# Nanobody substitutions against a guanylate cyclase domain-containing protein

The target is a guanylate cyclase domain-containing protein from Guillardia theta.

Target sequence, possibly a single domain: MAGKKVYPEHRDCVTIFFSDIVSFTDISSTLPPEKISDMLDRLYSRFDNITHDHAIFKVETIGDAYMAVTNLVEDQKEDHALRIAQFAKLAVQCASETLIDRDDPSKGYVQIRVGFHSGPVVANVVGSRNLRYCLFGDTVNTASRMESNSEAGRIHCSKFSADLLKSQGGESEFRITSRGVRQIKGKGDMETFWVE

Starting nanobody binder, numbered sequentially rather than by an antibody scheme: QVKLQESGGGLVQPGGSLRLSCASSVPLSSFEYMGWYRQAPGKQRELVAGITGGGSTVYADSVKGRFTISRDDAKNTVFLQMNSLTTEDTAVYYCNADLYSGGRENSYWGQGTQVTVSS

Structure prediction before any mutation:
Amino acid sequence: MAGKKVYPEHRDCVTIFFSDIVSFTDISSTLPPEKISDMLDRLYSRFDNITHDHAIFKVETIGDAYMAVTNLVEDQKEDHALRIAQFAKLAVQCASETLIDRDDPSKGYVQIRVGFHSGPVVANVVGSRNLRYCLFGDTVNTASRMESNSEAGRIHCSKFSADLLKSQGGESEFRITSRGVRQIKGKGDMETFWVE
Amino acid sequence: QVKLQESGGGLVQPGGSLRLSCASSVPLSSFEYMGWYRQAPGKQRELVAGITGGGSTVYADSVKGRFTISRDDAKNTVFLQMNSLTTEDTAVYYCNADLYSGGRENSYWGQGTQVTVSS
């Protein structure tokens, strides 16, 4: 550790974004590895530009998954859910414009499903030049559940995030529609929302 | 599979103390993070205290100075000592443990133990 201590930090409320590529297992089984790497690079380079331009912290890509957070590194108390909803909409659009195989357009375009959730996290920060954030706790798990319970091309969030999004002015940009109460693995019954 | 079991909840008067225990079916060294969370009726589950694999601790502002998280690796148990309790501390308390960061299929929870603070 080149002059920096590693220590955990608590954040009262962040907003966590997850996305995953629809049918990635099928895509990865039908294309050579270099074409999969090319597809992911084209998609996630655009995500990286958007997160950079909108002050959204990219946590990591893990295979075909993308994780980003607001109100973690920078103080964004007034708009952290709004920032993630705006990113999510752009990310879905970017995927729909990204060819699976640019040498064979008949294979179509990437589809992603998106989820986000807001709440407290414990972050463990490692490194000095390129900081890595390790995020723990219920909020991370719940955000992942919002993504896994989403659908192709759709953006899904918790009631808590939907309420934050509304309080942050999101209804001027998004239609926020209840899916009703749903059984969410490991969380029991939760009211969840589409963001369009 | 990893199992977590809380104990030590109950009814206590304001100003009183309780000690919660969370027994793990596997060594605590297996986890990068363990935490205590609470949920009162109608509220989102909130962090109370957390402890990392390296032993560093964090606390919610509402419990700082009153609650202490600790671990006993020999007993595979994480504790929450709760002092100077108020009625606002009434909730179901949950133990959580994460194998690694990122939260995807790596997180374990106990069933919860009720803490009720009332006269």

Every structure and binding outcome described here is a computational prediction, not a measurement.

## The CDR2 and CDR3 loops

Compared with the starting design, our first baseline, does Glu105Leu improve binding?

No, predicted binding declines. The substitution replaces a negative charge in CDR3 with a branched hydrophobic side chain. Neither version can be placed reliably on the target, so contacts cannot explain the decline. The baseline stays.

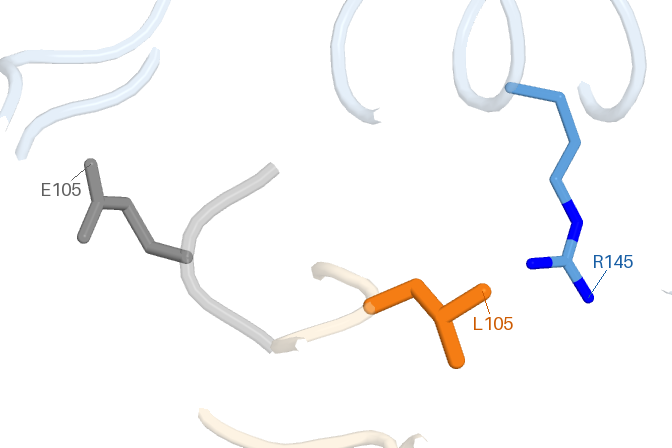
Glu105Leu near target Arg145, with the old binder overlaid on the new pose, the old side chain in gray, the new one in orange and the target in blue. Throughout, dashed lines are the polar contacts of just the one model drawn; the text goes by what most predictions agree on, which may be fewer bonds.

Does Thr57Phe/Asp98Ile/Gly102Met make the binder stickier to the target?

No, it is predicted to be less sticky. This step adds hydrophobic side chains at position 57 in CDR2 and positions 98 and 102 in CDR3, yet the binder still finds no well-defined position. Extra greasy surface is apparently not enough, and none of these substitutions is kept.

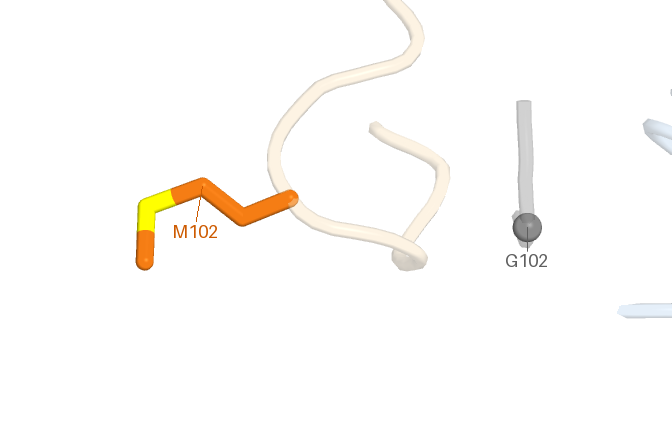
Gly102Met, with the old binder overlaid on the new pose and no target residue close enough to draw.

After Tyr59Asn/Asp98Thr, does the binder hold the target more or less avidly?

Less avidly, the prediction suggests. CDR2 loses an aromatic ring and CDR3 a negative charge. With the placement uncertain both before and after, the loss cannot be traced to either change. The starting design remains the baseline.

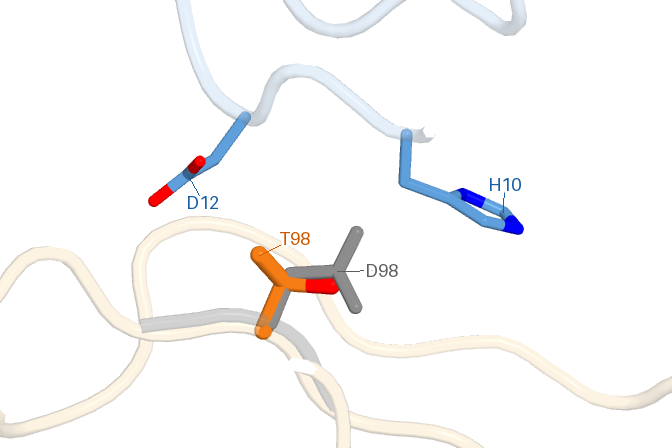
Asp98Thr near target His10 and Asp12, with the old binder overlaid on the new pose.

Is binding gained or reduced with Thr52Val/Tyr100Trp/Glu105Phe?

Gained, by a large predicted margin, and the binder now takes up a well-defined position. In CDR3, Trp100 lies against a hydrophobic patch formed by target Phe18, Ile62, Met67, Cys134, Phe136 and Val140, and hydrogen bonds to the backbone of target Leu135. Binder Phe105 meets target Phe136, Val140 and Asn141, while Val52 in CDR2 rests against target Pro8 and Asn124.

Tryptophan plausibly suits this patch because it combines a broad nonpolar face with a ring NH that can donate a hydrogen bond. The substitutions arrive together, however, so they share the credit. All three enter the baseline.

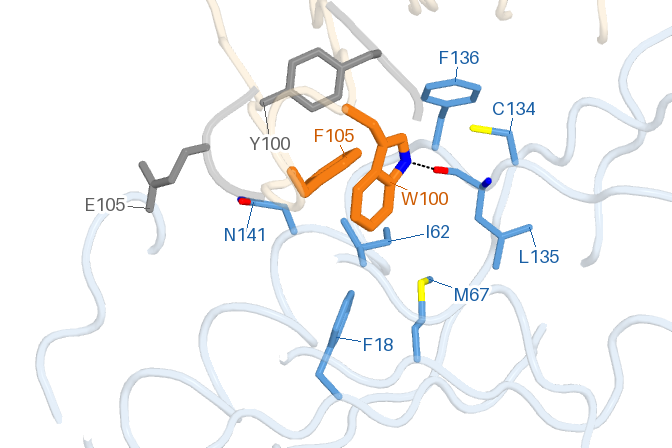
Tyr100Trp/Glu105Phe with target Phe18, Ile62, Met67, Cys134, Leu135, Phe136 and Asn141.

## CDR2 and the flanks of CDR1 and CDR3

What happens to binding when the binder carries Ser56Ala?

Predicted binding deteriorates sharply. Ser56 in CDR2 sits against target Pro8, and with alanine there the binder has no reliable placement. Only a hydroxyl group is removed, and no hydrogen bond to the target is seen for it, so the contacts do not explain so large a loss. It may help shape the loop. Serine stays.

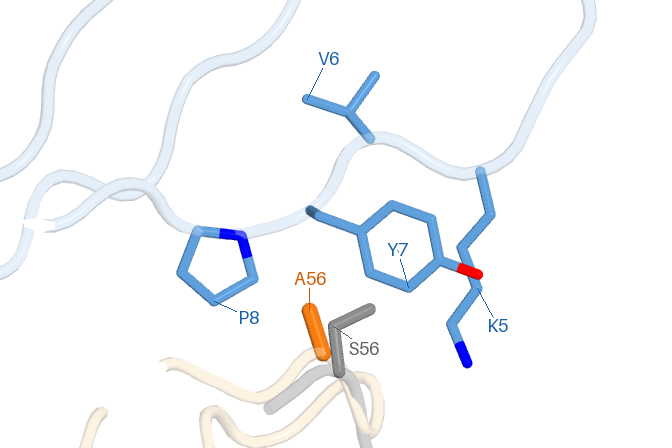
Ser56Ala, overlaid on the earlier pose, with target Lys5, Val6, Tyr7 and Pro8.

Does Leu28Ile/Asn106Tyr disrupt the binder's association with the target?

No, association is predicted to improve. Neither position 28 in CDR1 nor position 106 in CDR3 makes consistent contact with the target, before or after. Elsewhere, binder Glu32 gains a contact with target Val126 and a salt bridge to target Arg132. The benefit may therefore be indirect, through the way the loops sit. Both substitutions join the baseline, their separate contributions unknown.

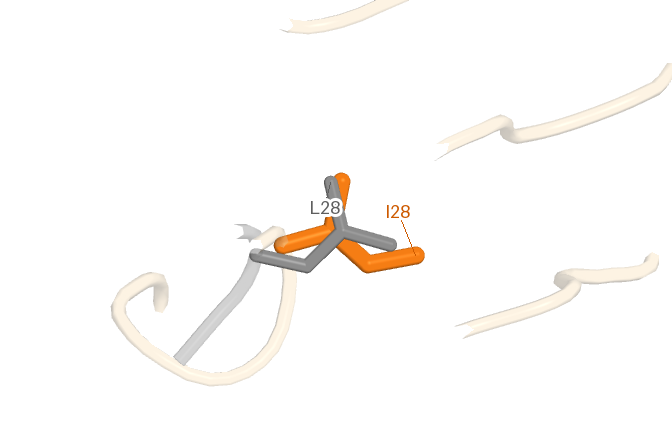
Leu28Ile, with no target residue close enough to draw.

Does the Val52Lys/Ser107Arg version bind better than the baseline?

No, predicted binding declines steeply. In the baseline, Val52 in CDR2 touches target Pro8 and Asn124, and Ser107 in CDR3 touches target Asn141. With long, positively charged side chains at both sites, the binder no longer settles in a clear position. Crowding or the cost of burying a charge could be responsible at either site. Both substitutions are dropped.

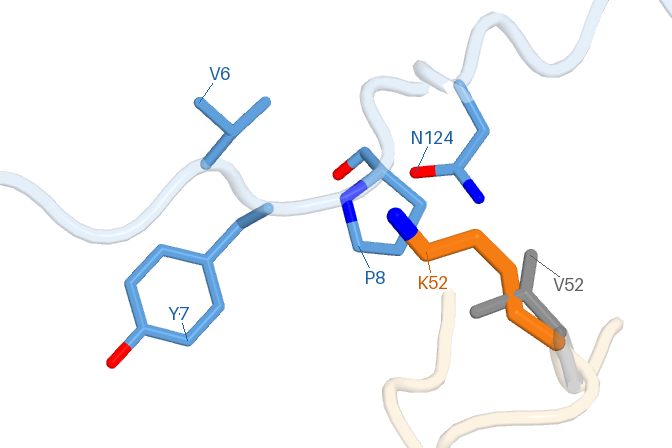
Val52Lys, overlaid on the earlier pose, with target Val6, Tyr7, Pro8 and Asn124.

## The aromatic residues of CDR3

Does Trp100Ile make the binder stickier?

No, it is modelled as less sticky. In the baseline, binder Trp100 covers target Met67, Cys134, Phe136 and Val140 and hydrogen bonds to the backbone of target Leu135. Isoleucine reaches only Cys134 and Phe136, and its side chain cannot form that bond. The salt bridge from binder Glu32 to target Arg132 also disappears, as does the contact of binder Phe105 with target Asn141.

Hydrophobicity alone thus seems a poor substitute for the reach and hydrogen bonding of the indole ring. Tryptophan is retained.

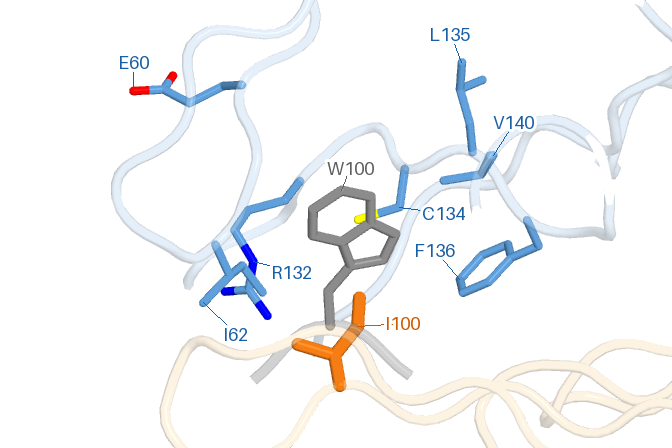
Trp100Ile with target Glu60, Ile62, Arg132, Cys134, Leu135, Phe136 and Val140.

After Phe105Asp, does the binder bind more or less avidly?

Far less avidly, according to the prediction. The binder's phenylalanine lies against target Phe136, Val140 and Asn141, whereas the aspartate version cannot be placed with any certainty. A short, charged side chain probably leaves this largely nonpolar surface uncovered and is costly to strip of water. The baseline keeps Phe105.

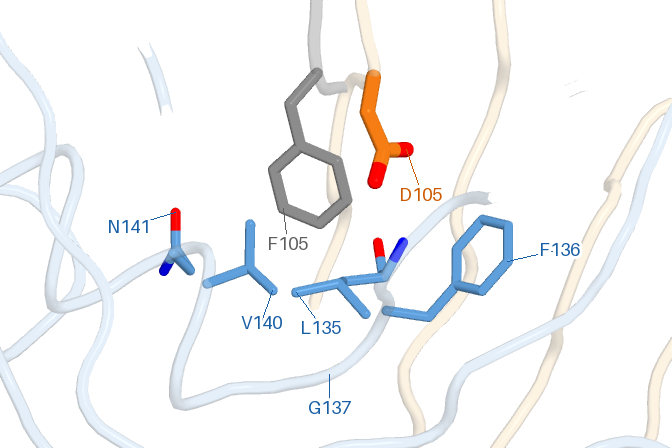
Phe105Asp, overlaid on the earlier pose, with target Leu135, Phe136, Gly137, Val140 and Asn141.

## The CDR1 and CDR2 side

Is binding gained or reduced with Glu32Met/Tyr33Asn/Val52Thr?

Greatly reduced, in the prediction, and no dependable arrangement remains. In the baseline's CDR1, Glu32 touches target Val126 and Phe136 and pairs with target Arg132, while Tyr33 lies against target Val122 and Phe136. This step removes both the charge and the ring. It also returns a polar hydroxyl to binder position 52, beside target Pro8 and Asn124. Any of these changes could contribute, and none is kept.

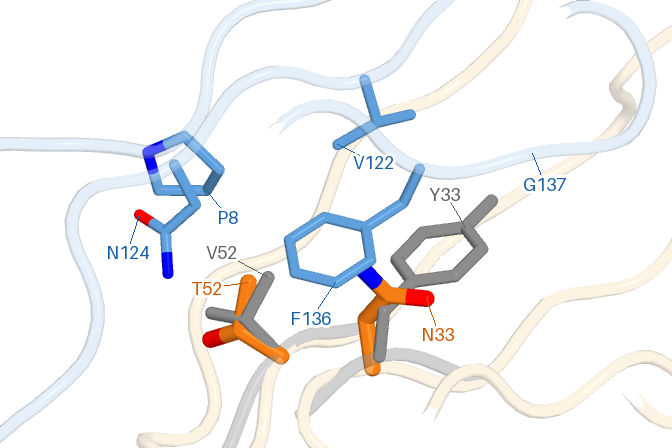
Tyr33Asn/Val52Thr, overlaid on the earlier pose, with target Pro8, Val122, Asn124, Phe136 and Gly137.

What happens to binding when the binder carries Tyr33Asn alone?

Predicted binding deteriorates greatly. The smaller asparagine still touches target Phe136 but trades target Val122 for Cys134, and the binder shifts. Binder Glu32 loses its contacts with target Val126 and Phe136, and framework Leu47 moves from target His10 to Phe136.

New hydrogen bonds form, from binder Tyr37 to the backbone of target Gly137 and from binder Ser56 to target Asn124, but they do not compensate. The ring at position 33 seems to help set the binder's position, and its removal could by itself account for the previous step's loss. Tyrosine stays.

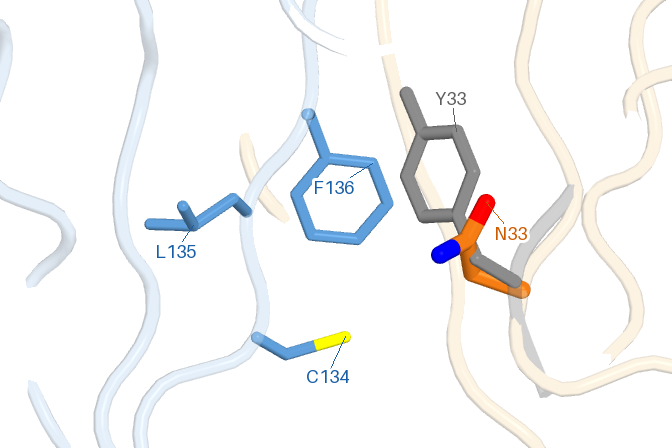
Tyr33Asn with target Cys134, Leu135 and Phe136, the old binder overlaid on the new pose.

Does Tyr59Trp disrupt association with the target?

No, the computed association is stronger. This CDR2 residue only grazes target His10, whether it is tyrosine or tryptophan, but neighbouring binder Val58 gains a contact with target Glu9. The larger ring may adjust how this stretch lies against the target, since its own contacts do not explain the gain. Trp59 joins the baseline.

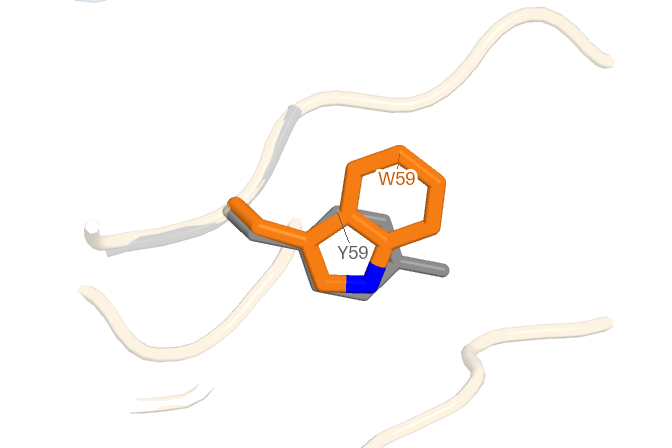
Tyr59Trp, with no target residue close enough to draw.

## CDR3 and its neighbouring loops

Compared with the baseline, does Leu99Thr/Trp100Glu/Gly103Asn improve binding?

No, predicted binding falls a long way, and the binder's placement becomes uncertain. In the baseline, Leu99 only brushes target Phe136, and Gly103 only brushes target Ile62. Binder Trp100, by contrast, spans the hydrophobic patch and bonds to the target backbone. Putting a charge in its place is the likeliest cause, though this step does not isolate it. The baseline is unchanged.

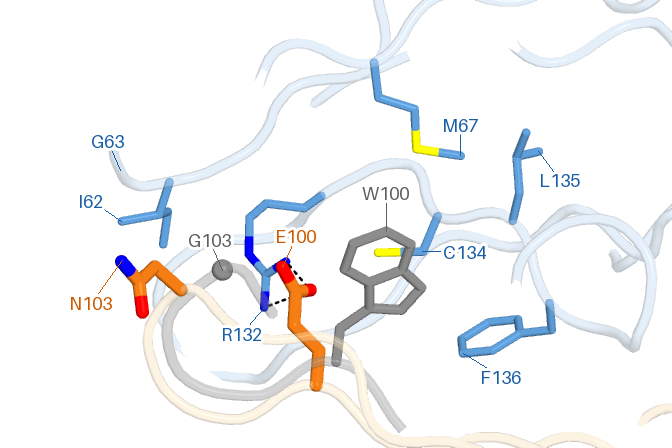
Trp100Glu/Gly103Asn with target Ile62, Gly63, Met67, Arg132, Cys134, Leu135 and Phe136.

Does Val52Gly/Asp98Glu/Ser107Asp make the binder stickier?

No, it is predicted to be much less sticky, with no clear position on the target. Glycine removes the side chain that meets target Pro8 and Asn124. Binder Asp98 touches target Phe136 and hydrogen bonds to the backbone of target Gly137, a geometry that the longer glutamate may not reproduce. Aspartate at binder position 107 adds a charge beside target Asn141. These effects cannot be separated, and all three substitutions are discarded.

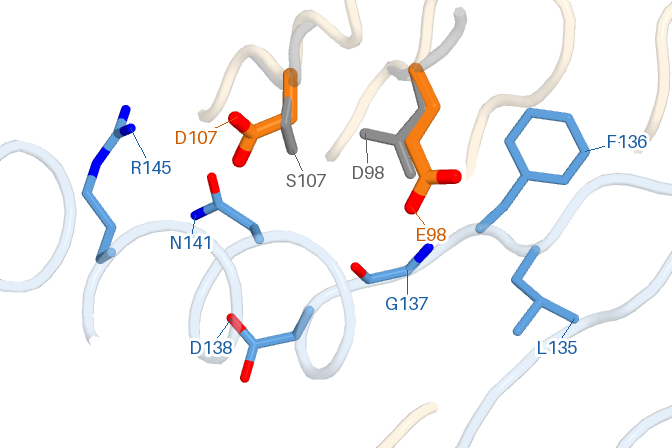
Asp98Glu/Ser107Asp, overlaid on the earlier pose, with target Leu135, Phe136, Gly137, Asp138, Asn141 and Arg145.

After Phe31Leu/Glu32Met/Phe105Tyr, is the target bound more or less avidly?

Much less avidly, as modelled. Binder position 31 in CDR1 has no consistent target contact in either form. Binder Met32 still touches target Phe136 but lacks glutamate's contact with target Val126 and its salt bridge to Arg132.

Binder Tyr105 keeps target Val140 and Asn141 and gains a hydrogen bond to the backbone of target Gly137, but no longer lies against Phe136. Binder Tyr37 also gains contact with Gly137, while binder Trp100 loses target Val140. The lost packing and charge pairing appear to outweigh the additions, and the baseline stands.

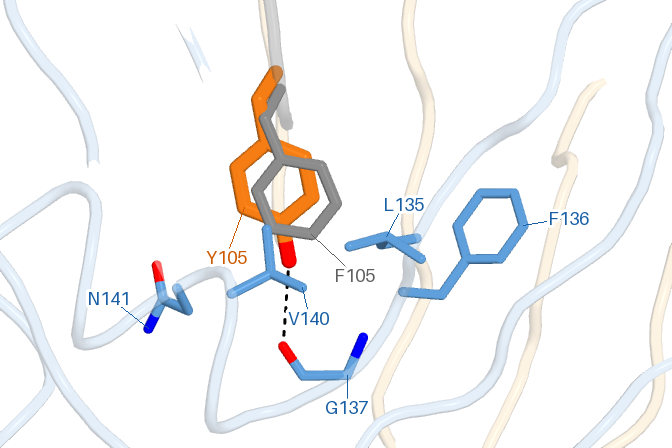
Phe105Tyr with target Leu135, Phe136, Gly137, Val140 and Asn141.

Is binding gained or reduced with Gly103Ser/Phe105Tyr?

Reduced, by a wide predicted margin. Binder Ser103 rests against target Ile62, which glycine hardly reaches. Binder Tyr105 again exchanges its contact with target Phe136 for a hydrogen bond to the Gly137 backbone, and binder Trp100 again loses target Val140. The same rearrangement with different companion substitutions points to the added tyrosine hydroxyl, although Phe105Tyr is never tested alone. Neither substitution is kept.

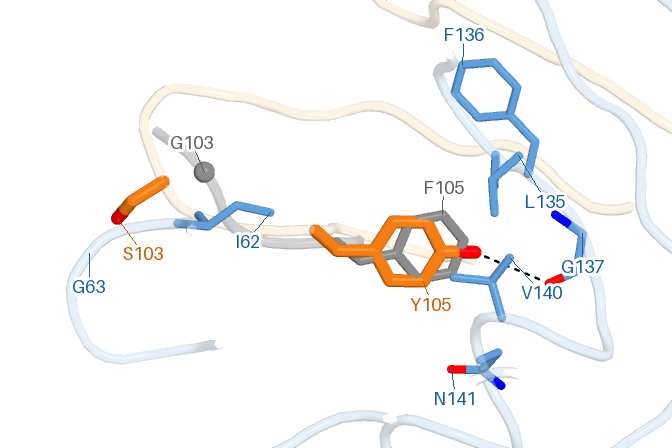
Gly103Ser/Phe105Tyr with target Ile62, Gly63, Leu135, Phe136, Gly137, Val140 and Asn141.

## The whole interface

The best design carries Leu28Ile/Thr52Val/Tyr59Trp/Tyr100Trp/Glu105Phe/Asn106Tyr. It is predicted to bind far better than the starting design, and its interface is modelled with confidence.

Final sequence: QVKLQESGGGLVQPGGSLRLSCASSVPISSFEYMGWYRQAPGKQRELVAGIVGGGSTVWADSVKGRFTISRDDAKNTVFLQMNSLTTEDTAVYYCNADLWSGGRFYSYWGQGTQVTVSS

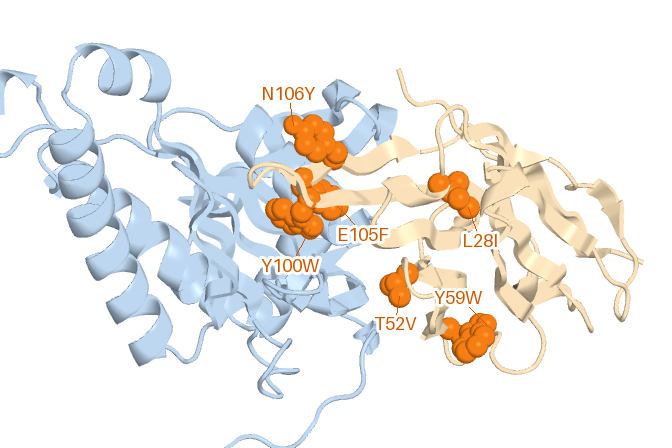
The final complex, with the target in pale blue, the binder in pale orange and the side chains that differ from the start as orange spheres.

What does this target want from a binder?

The predictions favor aromatic side chains around target Phe136 and its hydrophobic neighbours. Single substitutions support three of them in the binder: Trp100 for broad coverage and a backbone hydrogen bond, Phe105 for nonpolar packing, and Tyr33, which appears to hold the binder in position. Alongside them, the favored design keeps Glu32 paired with target Arg132 and Asp98 bonded to the backbone of target Gly137, though these acids are changed only in combinations.

Near target Pro8, the predictions favor binder Ser56 and, less certainly, a compact nonpolar Val52, with binder Val58 covering target Pro8 through His10. Binder Trp59 and the Ile28/Tyr106 pair seem to help indirectly. The framework adds untested contacts: Tyr37 and Trp109 with target Asp138, Leu47 with target His10 and Pro120, and Gln44 with target Ser118 and Phe160. Binder Arg45 lies near target Lys187, a possible repulsion.

The predictions disfavor shrinking the binder's aromatic residues at 33, 100 and 105, putting a negative charge at 105, or removing the hydroxyl at 56. Combined substitutions also argue against tyrosine at 105 and charges at 52, 100 or 107. Extra hydrogen bonds bring no predicted benefit here when they come with disturbed packing around target Phe136.